Scientist: The target is the sulfur reduction protein DsrE from Thermoplasmatales, possibly a single domain of it, and the starting design is a 71-residue minibinder.

Target sequence: MKVVIQVSEKEKIPMGNIVGTHIAVLKDVETVEVVFLESAIIATTHEDMIKPLLEDKKIIVMACRTSMEMNNIKETDLVKGVSATPMGGFIEIVRRQQEGWYYIHV

Starting design: SNSVDVVADLDAPREILEAIAQLRRDVAAKGGLTPEDYVITATENPRAGTITVTISLKTREPYEKFLRGLN

Structure prediction before any mutation:
């Protein structure tokens, strides 16, 4: 199974890391995508904030493009291993749900 | 508020919901709490198609201990 996790509040970044890594441990979980949006976008430029996610091969870390633009964050500012969404981060989450991914909001 | 929510799909597999509940207990223990300090509940919202797993702390002190367990 595949899981998409929304992290929209900077105060929830630690919880997002813990939920992401614990879900990724489950043997039936193939992929976990963590999408940072809104005030949580700061995690995508600070490796120390999301290091546990970056070290797990099952975990994909995505930065909301709209939140990046609102915060003057360029793709070159992203920590290695973080990708920008093609469009907005909420569109990414909806697309994954349409593909049959399970949704978690932290 | 003295609670922390994680929202999932209503039809999320049991193993995911159990992992969310268990990680909350683990974070609480890391923060120095015992099971008497909190309540974990699951609340269904069929209209939204979601289930919310909540850890509720009675007062501000247990809540702050829980947050420390996140780090």
């Amino acid at each position: 199974m595949k899981v998409v996790i929304q992290v929209s509040e900077k105060e929830k970044i630690p919880m997002g890391n813990i939920v992401g890594t614990h879900i990724a441990v489950l043997k039936d979980v193939e992929t976990v995508e963590v999408v940072f949006l809104e005030s949580a976008i700061i995690a995508t430029t600070h490796e120390d904030m999301i290091k546990p996610l970056l070290e797990d091969k099952k975990i994909i870390v995505m930065a909301c493009r709209t939140s990046m633009e609102m915060n003057n964050i360029k793709e070159t500012d992203l920590v290695k291993g973080v990708s920008a969404t093609p469009m907005g981060g909420f569109i990414e989450i909806v697309r994954r749900q349409q593909e049959g991914w399970y949704y978690i909001h932290v | 508020s003295n609670s922390v929510d994680v929202v999932a799909d209503l039809d999320a597999p049991r193993e995911i919901l159990e992992a969310i509940a268990q990680l909350r207990r683990d974070v609480a223990a890391k923060g120095g709490l015992t099971p008497e300090d909190y309540v974990i509940t699951a609340t269904e919202n069929p209209r939204a198609g979601t289930i919310t797993v909540t850890i509720s702390l009675k007062t501000r002190e247990p809540y702050e201990k829980f947050l420390r367990g996140l780090n």

How does the binder sit?

Colleague: Every structure and outcome here is computed, not measured. The binder's first strand pairs with a target strand, its V7 and D9 making backbone hydrogen bonds with the target's H105 and Y103. In the following loop, P13 rests on target M1 and Y102.

Along the binder's first helix, E15 meets target M1 and D28, I16 meets M1 and I23, and A19 meets L26. Farther along, L23 lies against target I18, V19 and H22, and V27 against I18. From the second helix, F66 and L70 reach target M15.

Scientist: What is the expected binding outcome of E36D?

Colleague: The binder's E36 is in a loop with no lasting target contact, and binding is probably unchanged. Aspartate keeps the charge and also stays clear of the target, which likely explains the tie. The starting design remains the running best.

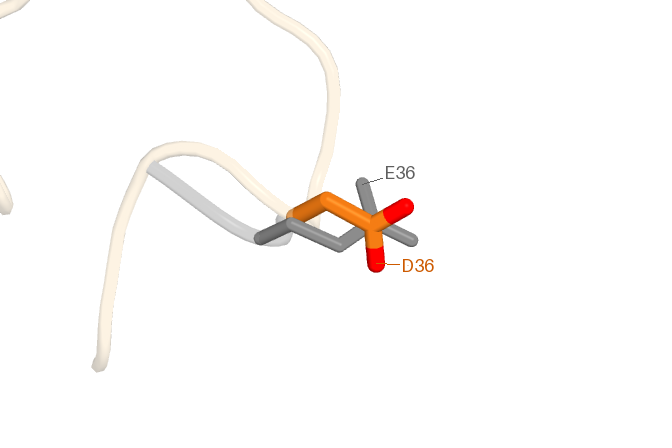
E36D, with no target residue near enough to draw; close-ups show the old side chain in gray, the new in orange and target residues in blue. Dashes in these pictures mark polar contacts in a single prediction; the text counts only contacts that most of the models share.

Scientist: Binder V7 pairs with target H105 through its backbone. Can the V7D candidate out-bind the running best?

Colleague: No, it is predicted to fall far short, and it has no reliable bound arrangement. Valine favors strands and aspartate much less so, so the substitution may undermine the pairing even though those hydrogen bonds use no side-chain atoms.

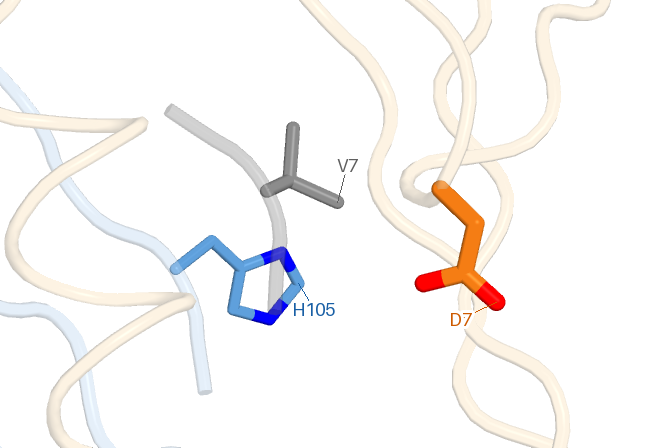
V7D laid onto the earlier design's pose, with target H105.

Scientist: On the same strand, D5 grazes target H105 and V106. With D5I, does the binder become less sticky?

Colleague: Yes, less sticky in the prediction. Isoleucine only brushes target K12 and V106. It suits a strand, but perhaps finds too little to bury itself against here.

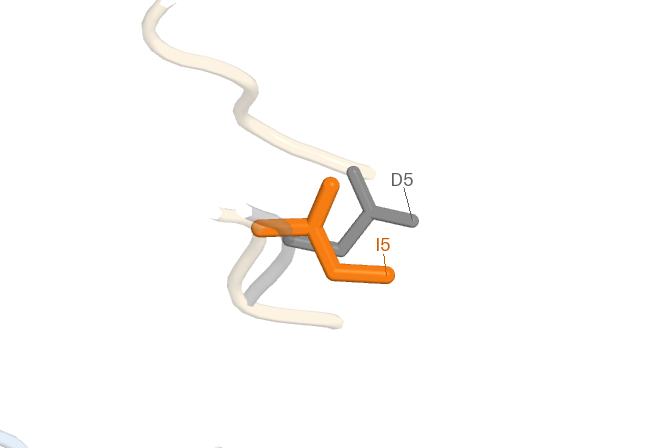
D5I, with no target residue close enough to be shown.

Scientist: Binder D11, in a loop, makes slight contact with target Y102. Can you tell me whether D11I improves or worsens binding?

Colleague: It worsens predicted binding greatly. The candidate cannot be placed with confidence, so there are no new contacts to interpret. A side chain that branches so near the backbone might fit this loop poorly.

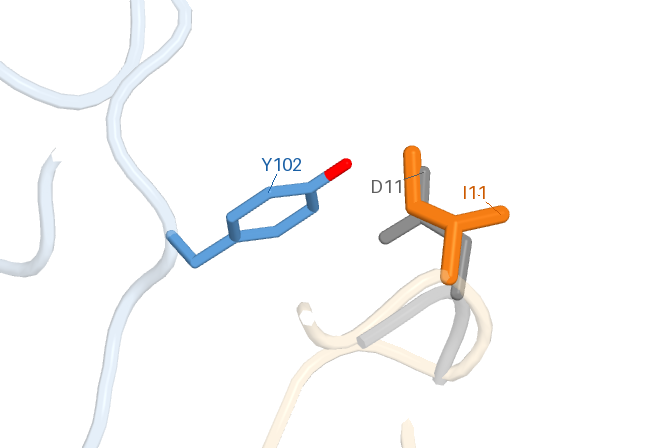
D11I overlaid on the earlier design's pose, beside target Y102.

Scientist: D26, in the binder's first helix, just reaches target H22. I'm worried D26M might wreck binding. Should I be?

Colleague: Yes, binding is predicted to worsen sharply. Methionine makes equally faint contact with H22, while binder A19 loses its packing against target L26. The helix may shift, though the contacts hardly explain so large a drop.

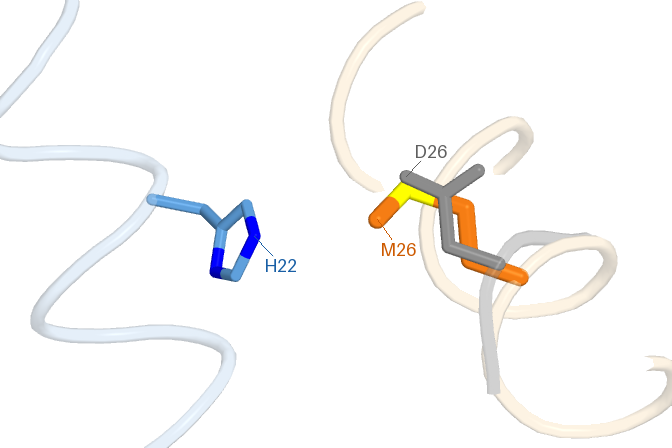
D26M with target H22.

Scientist: What is the expected binding outcome of L23W, where the first helix meets target I18, V19 and H22?

Colleague: Probably diminished binding. Tryptophan keeps those partners and adds target M15, which gains a contact with binder V4 but loses the one with F66. The bulky ring seems to rearrange the packing without improving the fit.

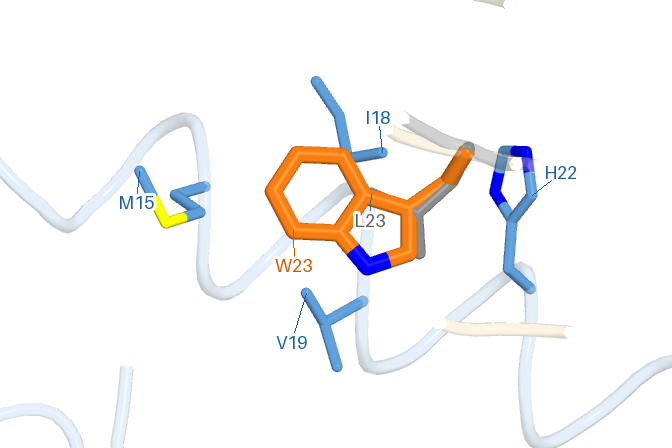
L23W among target M15, I18, V19 and H22.

Scientist: E15, early in that helix, lies against target M1 and the similarly charged D28. Can E15N out-bind the running best?

Colleague: No, it is expected to fall well short. Asparagine only skims target M1, L26 and D28. It removes the like-charge pairing, but the packing supplied by the longer glutamate may matter more.

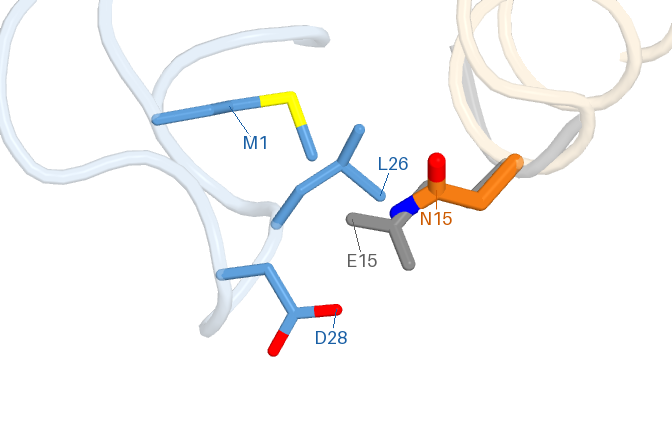
E15N with target M1, L26 and D28.

Scientist: S1, at the binder's tip, has no persistent target contact. With S1D, does the binder become less sticky?

Colleague: No, it is predicted to become stickier. Aspartate has no steady partner on the target either, so the contacts don't explain the gain. S1D is carried forward as the running best.

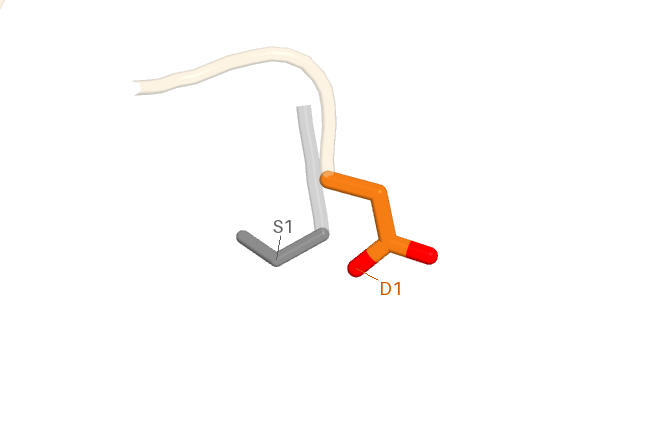
S1D, with no target residue within drawing range.

Scientist: With S1D in place, does V7D, at the strand pairing with target H105, improve or worsen binding?

Colleague: It worsens computed binding by a wide margin, again leaving no trustworthy pose. The substitution at the tip apparently cannot make up for a poor strand former here.

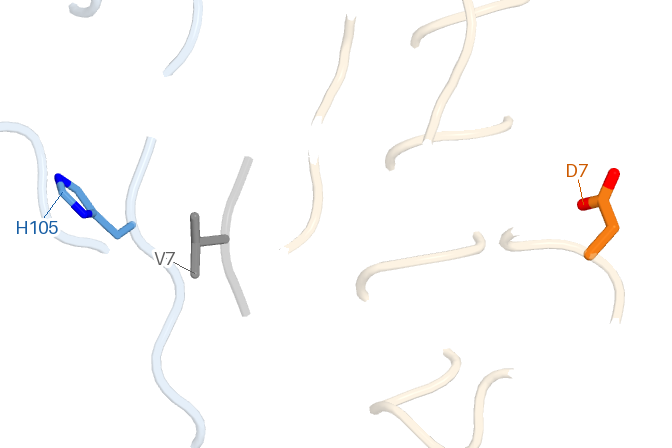
V7D superimposed on the earlier design's pose, next to target H105.

Scientist: Binder E15 still rests on target M1, near D28. Should I worry that E15F might wreck binding?

Colleague: Yes, binding is predicted to be far weaker, and the candidate's placement is uncertain. Both a small polar residue and a large aromatic one fare badly here, so glutamate's flexible reach, its charge or its preference for helices may be useful.

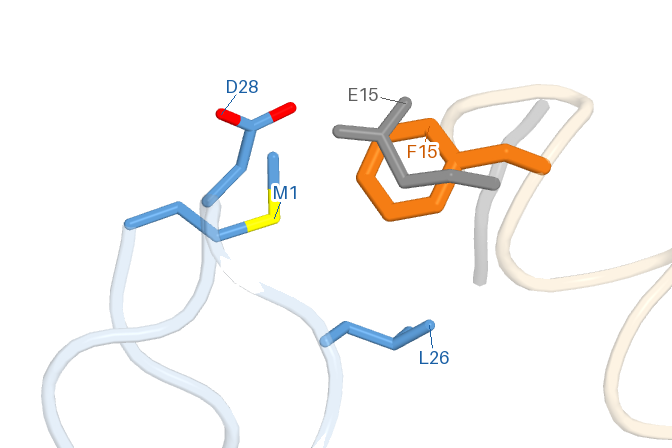
E15F laid onto the earlier design's pose, with target M1, L26 and D28.

Scientist: In the running best, V6 on the first strand contacts target M15. What is the expected outcome of V6R?

Colleague: Probably much diminished binding. No dependable pose emerges. A plausible reason is that long, charged arginine is hard to accommodate where a compact, nonpolar valine meets methionine.

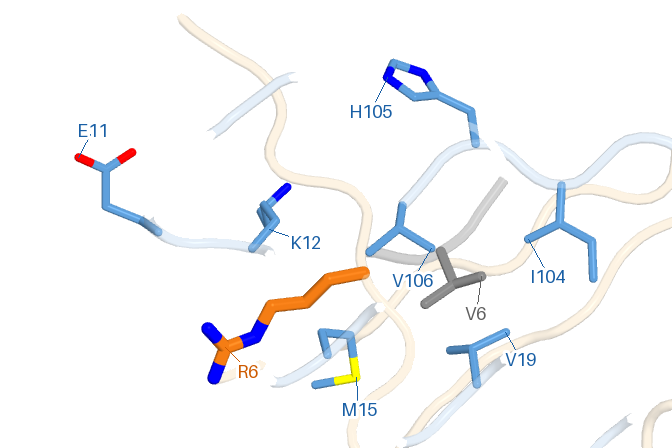
V6R overlaid on the earlier design's pose, with target residues including K12, M15, I104 and V106.

Scientist: L70, in the binder's second helix, now sits against target M15 and I18. Can L70W out-bind the running best?

Colleague: No, its modelled binding falls far short. Tryptophan touches the same residues, so the contacts offer no clear cause. Its broad, rigid ring may simply match this surface less well than leucine.

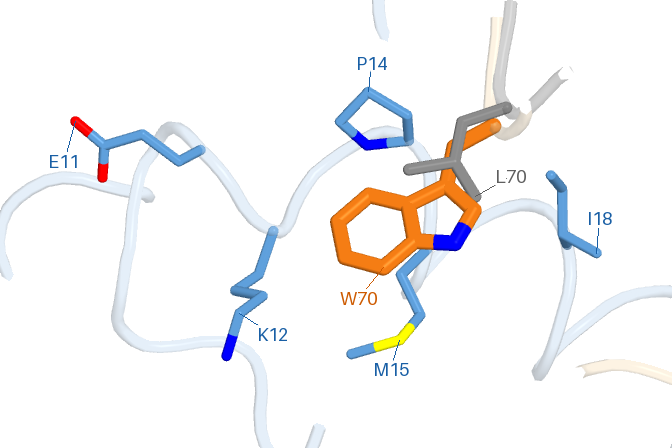
L70W with target E11, K12, P14, M15 and I18.

Scientist: Back in the loop, D11 lightly touches target Y102. With D11E, does the binder become less sticky?

Colleague: Yes, much less sticky by prediction. Glutamate still grazes Y102, but binder D9 loses its side-chain hydrogen bond to the backbone of target Y103. The extra length may disturb the loop and neighboring strand, although that doesn't establish the lost bond as the cause.

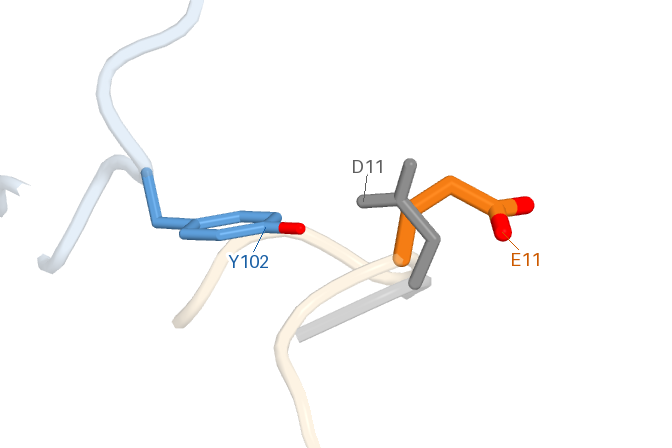
D11E beside target Y102.

Scientist: Its loop neighbor A12 also brushes target Y102. Can you tell me whether A12L improves or worsens binding?

Colleague: It worsens expected binding severely, and no convincing bound arrangement appears. The turn from strand to helix may have too little room for leucine.

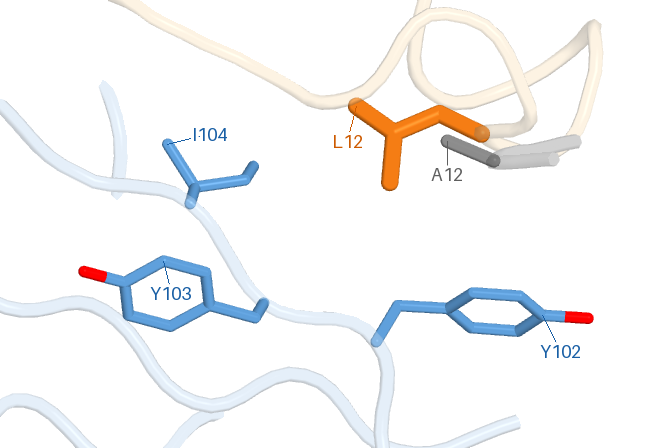
A12L superimposed on the earlier design's pose, with target Y102, Y103 and I104.

Scientist: Binder L23 presses against target I18, V19 and H22. I'm worried L23A might wreck binding. Should I be?

Colleague: No, it is predicted to enhance binding greatly. Alanine keeps all those partners. Elsewhere on the helix, E15 gains target L26, A19 trades L26 for I23, and I20 gains I104, while the second helix's L70 loses target I18.

The small side chain probably lets the first helix settle closer, which also fits the poorer result with tryptophan. S1D/L23A becomes the running best.

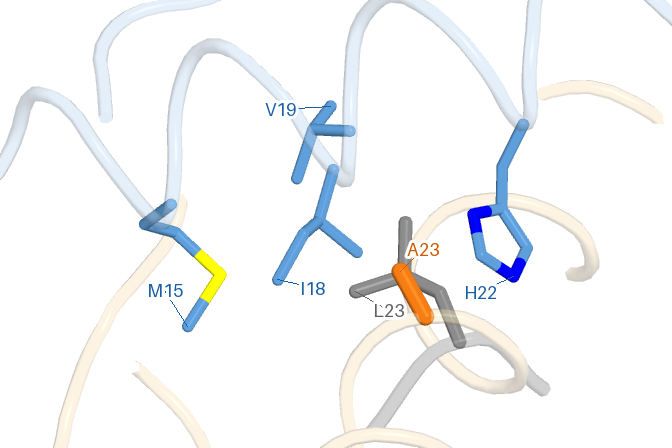
L23A among target M15, I18, V19 and H22.

Scientist: Binder V7 still pairs with target H105. What is the expected outcome of V7D on this background?

Colleague: Probably far weaker binding, once more without a reliable pose. Even with the helix repacked, the design appears to depend on that strand.

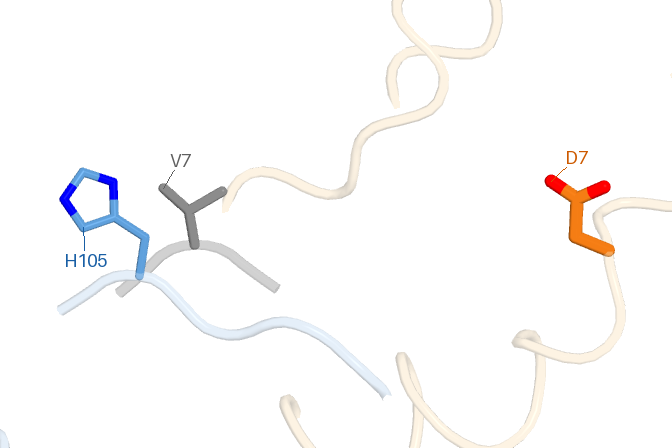
V7D placed on the earlier design's pose, alongside target H105.

Scientist: Binder D11 remains at the edge of target Y102. Can D11N out-bind the running best?

Colleague: No, the prediction is roughly a tie, so it isn't kept. Asparagine skims Y102, and binder D9 gains packing on Y102 while losing its side-chain hydrogen bond to the Y103 backbone. The negative charge at position 11 looks dispensable here.

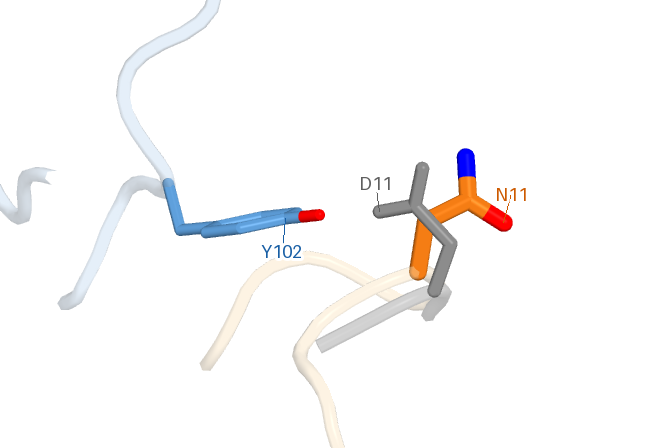
D11N next to target Y102.

Scientist: And with D11A, at that same light contact with target Y102, does the binder become less sticky?

Colleague: No, it is predicted to be about equally sticky, and the running best stands. Alanine grazes Y102, and the same D9 hydrogen bond disappears, so that loss alone is unlikely to explain D11E. The loop may prefer compact residues to glutamate or isoleucine, but those candidates lack L23A, which could itself make the position more tolerant.

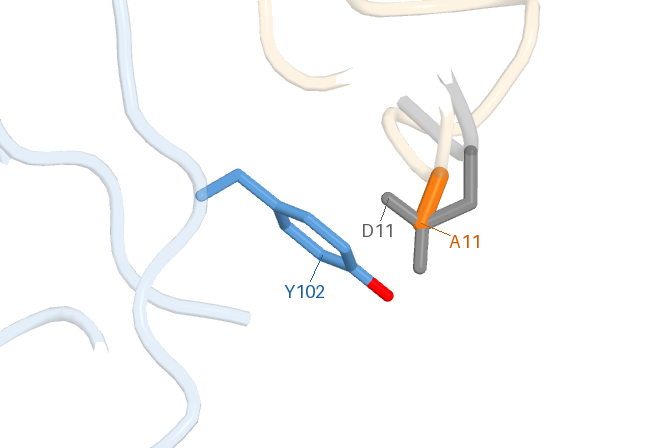
D11A with target Y102.

Scientist: Which design comes out best overall?

Colleague: S1D/L23A, with far better predicted binding than the start and a confidently modelled interface.

Final design: DNSVDVVADLDAPREILEAIAQARRDVAAKGGLTPEDYVITATENPRAGTITVTISLKTREPYEKFLRGLN

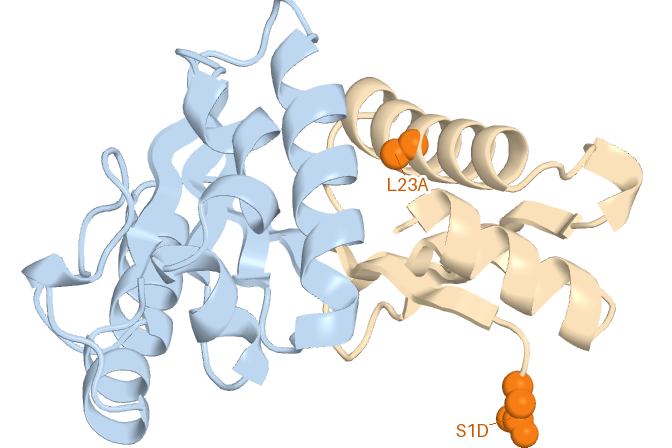
The whole final complex, with the target pale blue, the binder pale orange and the side chains changed by S1D/L23A as orange spheres.

Scientist: So what does this target want from a binder?

Colleague: The predictions favor a paired strand beside a closely fitting helix. Binder V7 and D9 hydrogen-bond to the backbones of target H105 and Y103, with V6 now against V106. Valine is preferred over arginine at 6 and aspartate at 7. In the loop, P13 covers target M1 and Y102, and compact residues look safest at 11 and 12.

On the first helix, they favor a small residue at 23, facing target I18, V19 and H22. Around it, nonpolar I16, A19, I20 and V27 cover a patch including target M1, I23, I104 and I18. Binder R24, F66 and L70 gather around target M15, with L70 also on P14.

They also favor keeping the polar rim. Binder Q22 and D26 meet target H22, with D26 now hydrogen-bonding to it, and E15 outperforms asparagine and phenylalanine despite the nearby target D28. Aspartate at position 1 helps for no visible reason.

They disfavor tryptophan at 23 or 70, leucine at 12, and the hydrophobic replacements D5I, D11I and D26M. On this surface, making room for the helix appears to do more for predicted binding than adding bulk.